Designing an antibody against a MaoC-like acyl dehydratase

The target is a bacterial acyl dehydratase of the MaoC-like family, possibly one domain of a larger protein. The site is made almost entirely of strands and loops, and the binder is an antibody Fv. All structures and binding outcomes described here come from computation, not measurement.

Target sequence: MEIGEVLPEFTCPPVTRTQLALFAGASGDHNPIHVDEDAAKASGLPGAIIHGMLSMAVLGQLVTGWVPQKNLRSFATRFAAMNYPGDAIICRGKVVGKCQEGGENLVDLELEAWNSRGEKTLAGSARVMLS

Starting antibody: VH: EVQLVESGGGLIQPGGSLRLSCVVSGFTIRNQYMSWIRQAPGKGLEWVSVIAHYDYTVYADSVKGRFTISRDSSQNTLYLQMNSLRAEDTAVYYCARDRSYNDAWGQGTLVTVSS VL: DIQMTQSPSPLSASVGDRVTITCQASQDIDKYLNWYQQKPGKAPKLLIHDSTTLAAGVPSRFSGSGSGTDFTFTISSLQPEDIATYYCQQNLIYPRTFGGGTKVEIK

The two are predicted to dock like this:
């Protein structure tokens, strides 16, 4: 892996309102802006929005689809914009650093998620071990 | 070595159907993004379709509802089913590997739609 | 959809000349811009991805720059084998879209 080399892109199909309702039940995040179109619109949003934690899990699949989960040494994200039901989530990664520590070859990644409208929704970083 | 070989092109009348195949060697198409890109004679490149992870598919508006991209991972083969063909679909059709850029291309197969 | 406007088209230059091709996107595409070379009768070949990154085996006389909406592709010293049509492509969102192409000829 060379600095500047990109990971295979990962695109999550559009998240449905049914999936959002199921996630709200499982996660305990019952904020009505995720499941109720009228409540979201009353809050000034164009409609229901996807849970931040669900979006973060989708971005994590970019990395775990590339390397075994045990090789993931750190993973951090920051939310930048919203995803809505019907948005595909497009995840990308690029190598931005390399180092060797304790006999392990480590690679630092810059991670991004984008919605179908061309807005960056997540910015993140990861460190992975490559054998 | 990476090799993509398209086939199934030919002459067809408007309203007809064709299925294009792209046999891949040198990498496995399971969960690999794969694209179809076309070029009308004497014209520029036009993106047609992609098949992504979990067989999520996206189509250009000009072909949506008429074309279907699919793959058979056991045969390492990408397909494009083209229905309700029109004269404007006349082009060389390329299959290509997609890694946020198209780094491997076949040599293309010509589809001619004419009365 | 993101429109890609490419100029000039066509372009004539002499061997050894510095050749510059520009590509403008209808909205901010960050760095997600690729450049392809296509010779007559052949499939396109990737030259540059992510605006500036040379693909493997591509000669160093080729380069790219830009981000946001304005992108530049440069051949520092035109060689006879560089006669081709060059295309930009945005890869930020679907549908992927290409510029109209720039045919480079030797005068």
């Amino acid at each position: 892996m060379e600095i500047g080399e990109v990971l295979p892109e990962f695109t999550c199909p559009p998240v449905t309102r049914t999936q959002l309702a199921l996630f709200a039940g499982a996660s305990g995040d019952h904020n009505p802006i995720h499941v109720d179109e009228d409540a979201a619109k009353a809050s000034g949003l164009p409609g229901a929005i996807i849970h931040g934690m669900l979006s973060m899990a989708v971005l994590g699949q970019l990395v775990t689809g590339w390397v075994p989960q045990k090789n993931l040494r750190s993973f951090a994200t920051r939310f930048a914009a919203m995803n809505y039901p019907g948005d595909a989530i497009i995840c990308r990664g690029k190598v931005v650093g390399k180092c060797q520590e304790g006999g392990e070859n480590l690679v630092d990644l810059e991670l991004e998620a984008w919605n179908s409208r061309g807005e960056k929704t997540l910015a993140g970083s990861a460190r992975v071990m490559l054998s | 070595e990476v090799q993509l070989v398209e086939s199934g092109g030919g002459l067809i009348q408007p309203g007809g159907s064709l299925r294009l195949s792209c046999v891949v060697s040198g990498f496995t198409i399971r969960n690999q993004y794969m694209s179809w890109i076309r070029q009308a004679p004497g014209k520029g490149l036009e993106w047609v379709s992609v098949i992504a992870h979990y067989d999520y598919t996206v189509y250009a508006d000009s072909v949506k509802g008429r074309f279907t991209i699919s793959r058979d991972s056991s045969q390492n083969t990408l397909y494009l089913q083209m229905n309700s063909l029109r004269a404007e679909d006349t082009a060389v059709y390329y299959c290509a590997r997609d890694r946020s850029y198209n780094d491997a291309w076949g040599q293309g197969t010509l589809v001619t739609v004419s009365s | 959809d993101i429109q890609m406007t490419q100029s000039p088209s066509p372009l004539s230059a002499s061997v050894g000349d510095r050749v510059t091709i520009t590509c403008q996107a209808s909205q901010d595409i960050d760095k997600y811009l690729n450049w392809y070379q296509q010779k007559p009768g052949k499939a396109p070949k990737l030259l540059i991805h992510d605006s500036t990154t040379l693909a493997a085996g591509v000669p160093s006389r080729f380069s790219g720059s830009g981000s946001g909406t304005d992108f530049t592709f440069t051949i520092s010293s035109l060689q006879p084998e560089d006669i081709a049509t060059y295309y930009c492509q945005q890869n930020l969102i679907y549908p992927r879209t290409f510029g109209g192409g720039t045919k480079v000829e030797i005068k």

Residues are numbered sequentially along each chain, not by an antibody scheme. The heavy chain mainly faces the target stretch from V6 to P14, the light chain faces target R92, E112, W114 and their neighbors, and both reach target E9. Each trial is compared with the current lead, initially the starting antibody.

What happens with heavy-chain Y101R and light-chain D30G together? The pair is predicted to impair binding and is dropped. Heavy-chain Y101, in CDR-H3, rests against target V6, while light-chain D30, in CDR-L1, lies against target W114 near the like-charged E112. Arginine brings charge to a nonpolar contact, and glycine removes a side chain altogether. Either could be costly, but the variant cannot be placed reliably on the target, and the two effects cannot be separated.

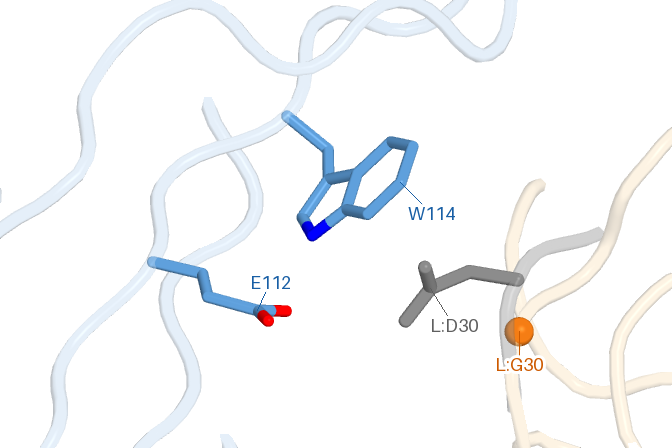
Light-chain D30G with target E112 and W114; in close-ups the old side chain is gray, the new one orange and target residues blue. Each close-up shows one of several predicted models, with close polar atoms joined by dashes; a bond that most other predictions lack is treated as absent in the text.

How does heavy-chain Y33F fare? The modelled interface deteriorates, and tyrosine stays. This CDR-H1 residue lies against target E9 and hydrogen-bonds to the backbone of E9 and T11, as well as to the T11 side chain. Phenylalanine keeps the ring but yields no dependable binding geometry, suggesting that the hydroxyl helps position the antibody.

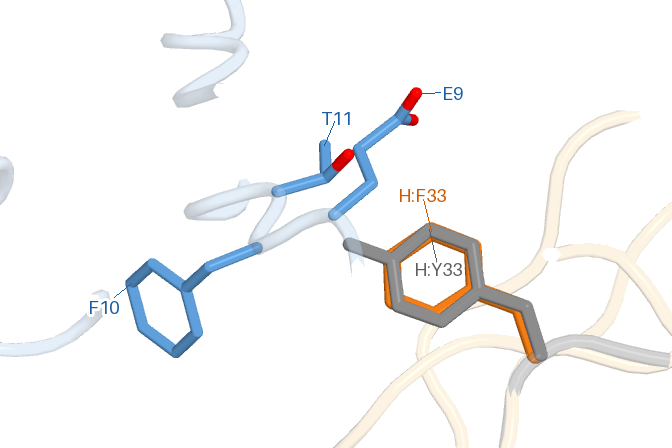
Heavy-chain Y33F, laid onto the earlier design's pose, with target E9, F10 and T11.

What does light-chain I93D do? It is predicted to destabilize the complex and is not kept. The CDR-L3 isoleucine leans on target R117. Aspartate might in principle pair with that arginine, but the model settles on no clear arrangement. Nonpolar contact may be more useful here than an opposite charge.

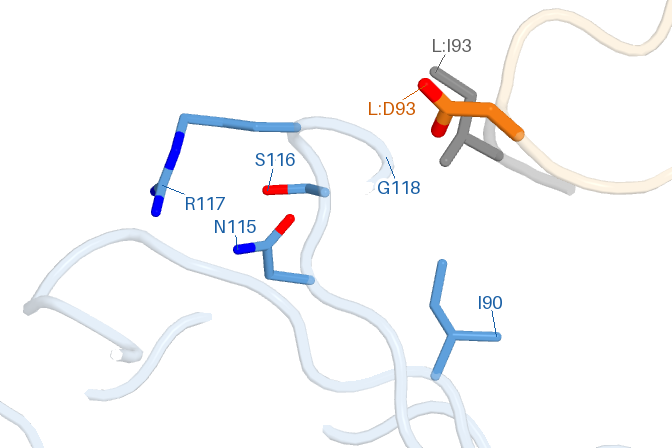
Light-chain I93D with target I90, N115, S116, R117 and G118.

What follows from heavy-chain H53Y? Predicted binding is impaired, so the current lead stands. The CDR-H2 histidine sits against target F10. With tyrosine the docking becomes uncertain, perhaps because the larger ring does not fit the available space.

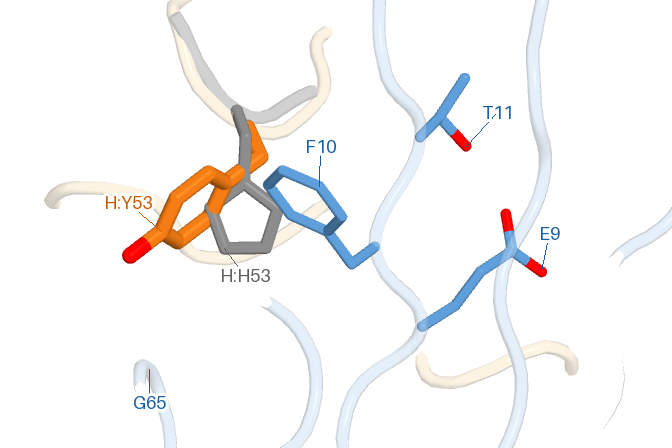
Heavy-chain H53Y with target E9, F10, T11 and G65.

How does the complex respond to light-chain L92Y? The mutation is predicted to destabilize it and is set aside. This CDR-L3 leucine nestles against target W114 and G118 while its backbone hydrogen-bonds to target R92. Tyrosine leaves the placement unresolved, and its long, rigid side chain may disturb both the fit and that bond.

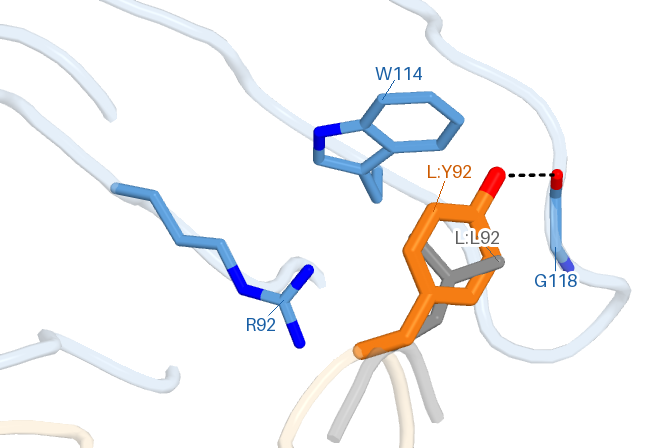
Light-chain L92Y with target R92, W114 and G118.

And light-chain Y94L? The modelled interface deteriorates, so tyrosine is retained. From CDR-L3 it hydrogen-bonds to target E9, which a leucine side chain cannot do. The variant has no trustworthy orientation, consistent with the glutamate needing this polar partner.

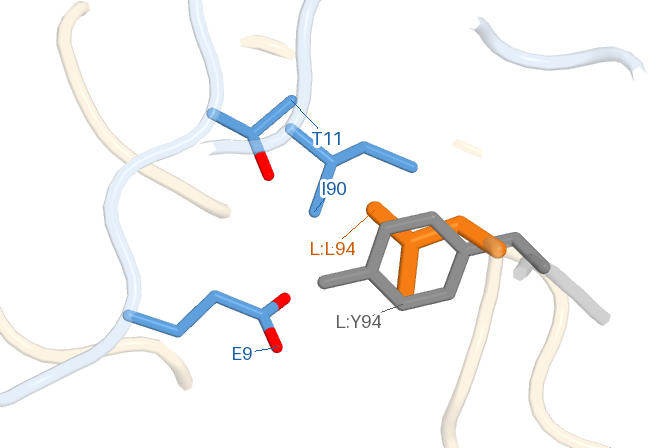
Light-chain Y94L with target E9, T11 and I90.

What is the effect of heavy-chain A52V? It is predicted to improve binding, and the variant becomes the current lead. The CDR-H2 alanine makes no consistent contact with the target, whereas valine just grazes target T11. The added methyl groups may fill a small gap or steady the loop, though so light a touch explains the gain only in part.

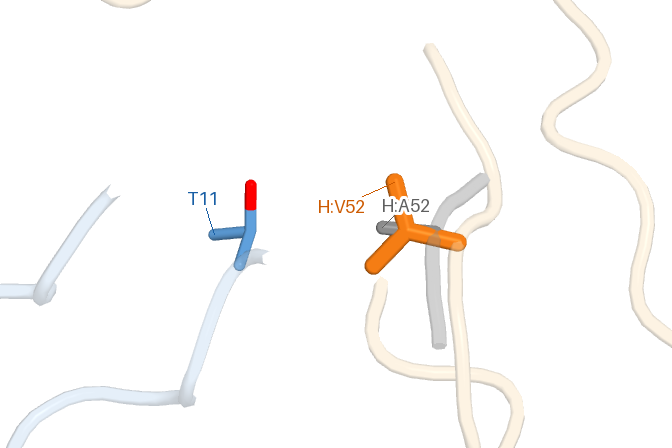
Heavy-chain A52V with target T11.

What comes of heavy-chain Y56M? The modelled interface deteriorates sharply, and the mutation is discarded. This CDR-H2 tyrosine spreads across target T11, P13 and P14, and aromatic faces generally suit proline rings. Methionine gives no well-defined complex, probably because a flexible chain cannot replace that flat surface.

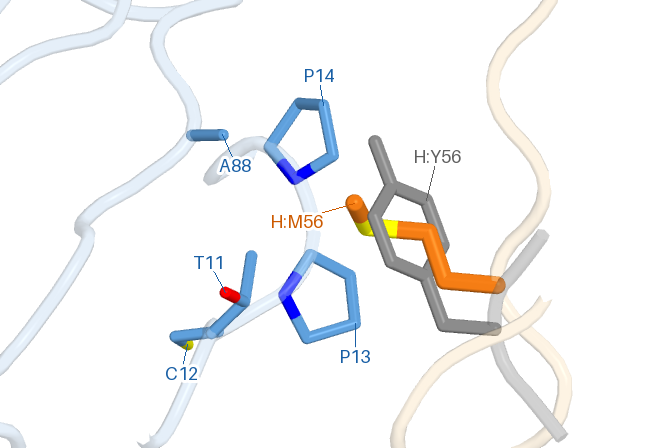
Heavy-chain Y56M with target T11, C12, P13, P14 and A88.

How do heavy-chain S100N and light-chain L92Y fare together? They are predicted to impair binding severely, and neither is kept. Heavy-chain S100, in CDR-H3, hydrogen-bonds to target E9, and light-chain L92 holds its contacts with target R92, W114 and G118. The variant's position is uncertain. L92Y was already unfavorable alone and the bulkier asparagine may add to the damage, but the current lead has since changed, so its share is unclear.

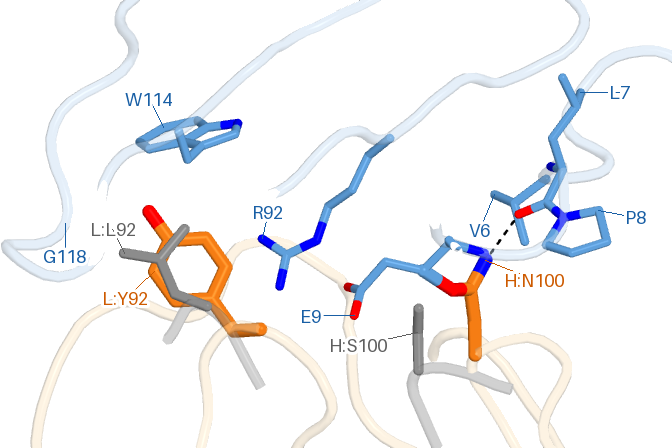
Heavy-chain S100N and light-chain L92Y with target V6, L7, P8, E9, R92, W114 and G118.

What happens with heavy-chain Y54A? Predicted binding is about the same, and the current lead keeps its tyrosine. The CDR-H2 ring touches target F10, whereas alanine makes no lasting contact. That ring therefore seems dispensable, unlike the one at heavy-chain position 56.

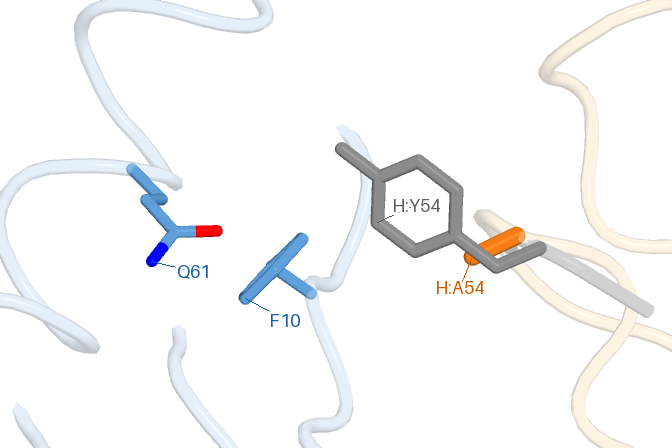
Heavy-chain Y54A with target F10 and Q61.

What does light-chain D30Y do? It is predicted to destabilize the complex greatly and goes no further. Replacing aspartate removes a negative charge near target E112 and offers a ring to target W114, yet no reliable arrangement emerges. The contacts do not explain this, although the earlier pair containing D30G also lost ground, hinting that aspartate's size or its role in shaping the loop matters.

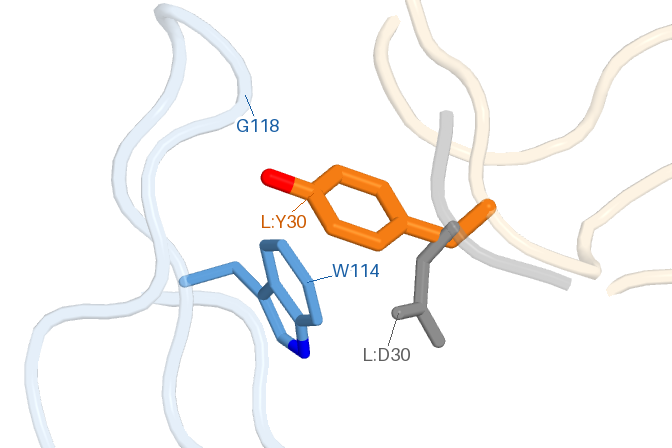
Light-chain D30Y with target W114 and G118.

What about heavy-chain Y33I/S100D? The modelled interface deteriorates badly, and both mutations are dropped. Isoleucine gives up the tyrosine's ring, which covers target E9, F10 and T11, and its hydrogen bonds to E9 and T11. Aspartate puts a negative charge where serine bonded to target E9. The variant cannot be positioned with confidence, and either change could be responsible.

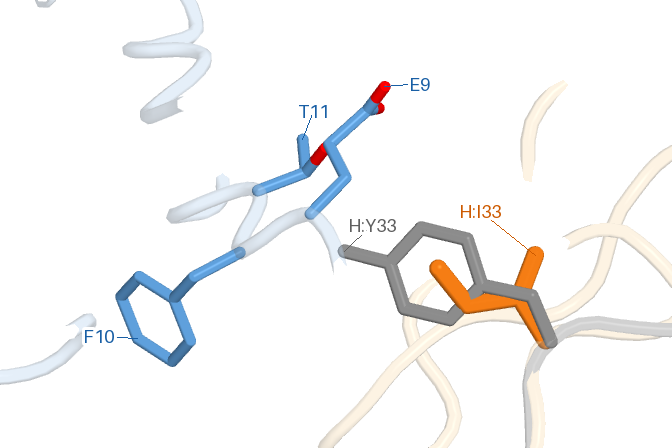
Heavy-chain Y33I, laid onto the earlier design's pose, with target E9, F10 and T11.

What results from heavy-chain H53T with light-chain K31R? The pair is predicted to stabilize the complex, and both join A52V in the current lead. Threonine preserves the histidine's contact with target F10 and adds a hydrogen bond to the target T11 backbone. In CDR-L1, arginine remains near the like-charged target K94 but now also rests against it. It forms a salt bridge with target E112, which lysine made at the start but lacked in the preceding lead. Both changes are plausible contributors, and neither is tested alone.

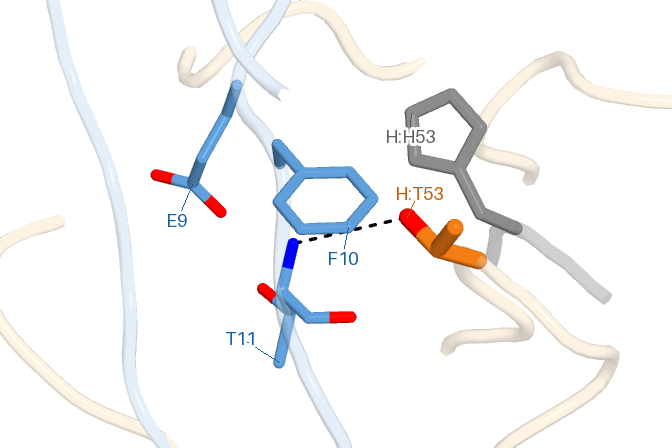
Heavy-chain H53T with target E9, F10 and T11.

How does heavy-chain D98L fare? The modelled interface improves greatly, making this the current lead. The CDR-H3 aspartate has no stable target contact, whereas leucine lies against target E9. Heavy-chain R99 gains a backbone-to-backbone hydrogen bond with E9, and heavy-chain Y33 and T53 gain packing against target T11 and P13 respectively. In exchange, Y33 loses its bonds to the E9 backbone and T11 side chain, and heavy-chain Y54 loses one to target Q61. Removing a negative charge near E9 probably lets the loop settle closer.

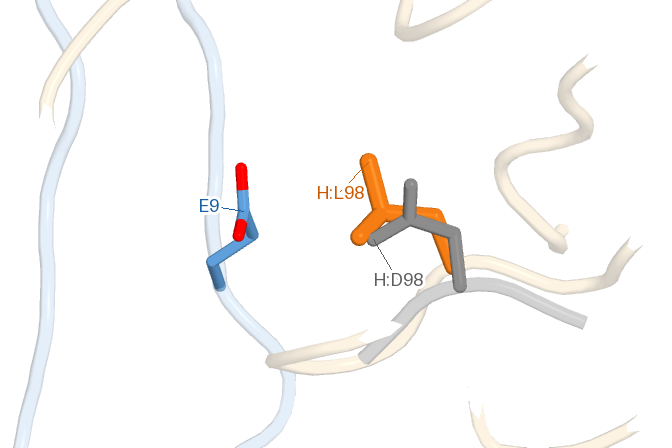
Heavy-chain D98L with target E9.

What is the effect of heavy-chain L98E? It is predicted to impair binding, so leucine stays. Glutamate places a like charge beside target E9, and the R99 backbone bond and the newly gained Y33 and T53 packing disappear. Heavy-chain Y33 picks up hydrogen bonds to target E9, F10 and T11, but these apparently do not compensate. Both acids at this position trail leucine, which supports repulsion from E9 as the cause.

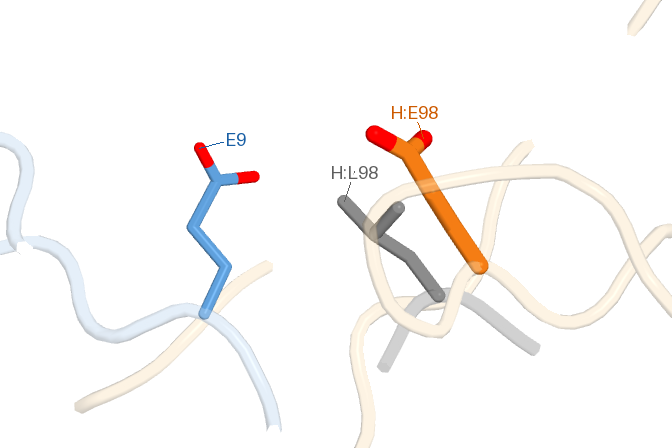
Heavy-chain L98E with target E9.

The best design overall carries heavy-chain A52V/H53T/D98L and light-chain K31R. It is predicted to bind far better than the starting antibody, and its interface is modelled with confidence.

Final antibody: VH: EVQLVESGGGLIQPGGSLRLSCVVSGFTIRNQYMSWIRQAPGKGLEWVSVIVTYDYTVYADSVKGRFTISRDSSQNTLYLQMNSLRAEDTAVYYCARLRSYNDAWGQGTLVTVSS VL: DIQMTQSPSPLSASVGDRVTITCQASQDIDRYLNWYQQKPGKAPKLLIHDSTTLAAGVPSRFSGSGSGTDFTFTISSLQPEDIATYYCQQNLIYPRTFGGGTKVEIK

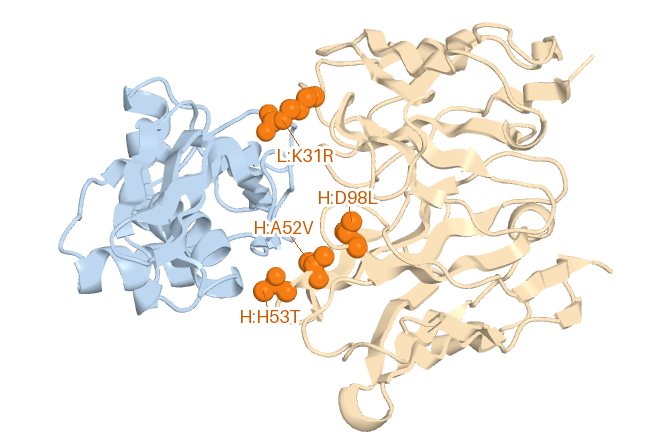
The whole final complex, with the target pale blue, the binder pale orange and side chains that differ from the start as orange spheres.

Around target E9, the predictions favor an uncharged, nonpolar leucine at heavy-chain 98, with light-chain Y94 and R96 supplying a hydrogen bond and a salt bridge. Along target F10 to P14, they favor tyrosines at heavy-chain 33 and 56, valine at 52 and, on the evidence of a paired change, a small hydrogen-bonding threonine at 53. Heavy-chain 54 appears tolerant. Around target R92, E112 and W114, the preferred design keeps light-chain D30, L92 and I93, with a positive side chain at 31. The predictions argue against acids at heavy-chain 98 or light-chain 93, tyrosine at heavy-chain 53 or light-chain 30 and 92, and replacing heavy-chain Y33, heavy-chain Y56 or light-chain Y94 with purely nonpolar side chains.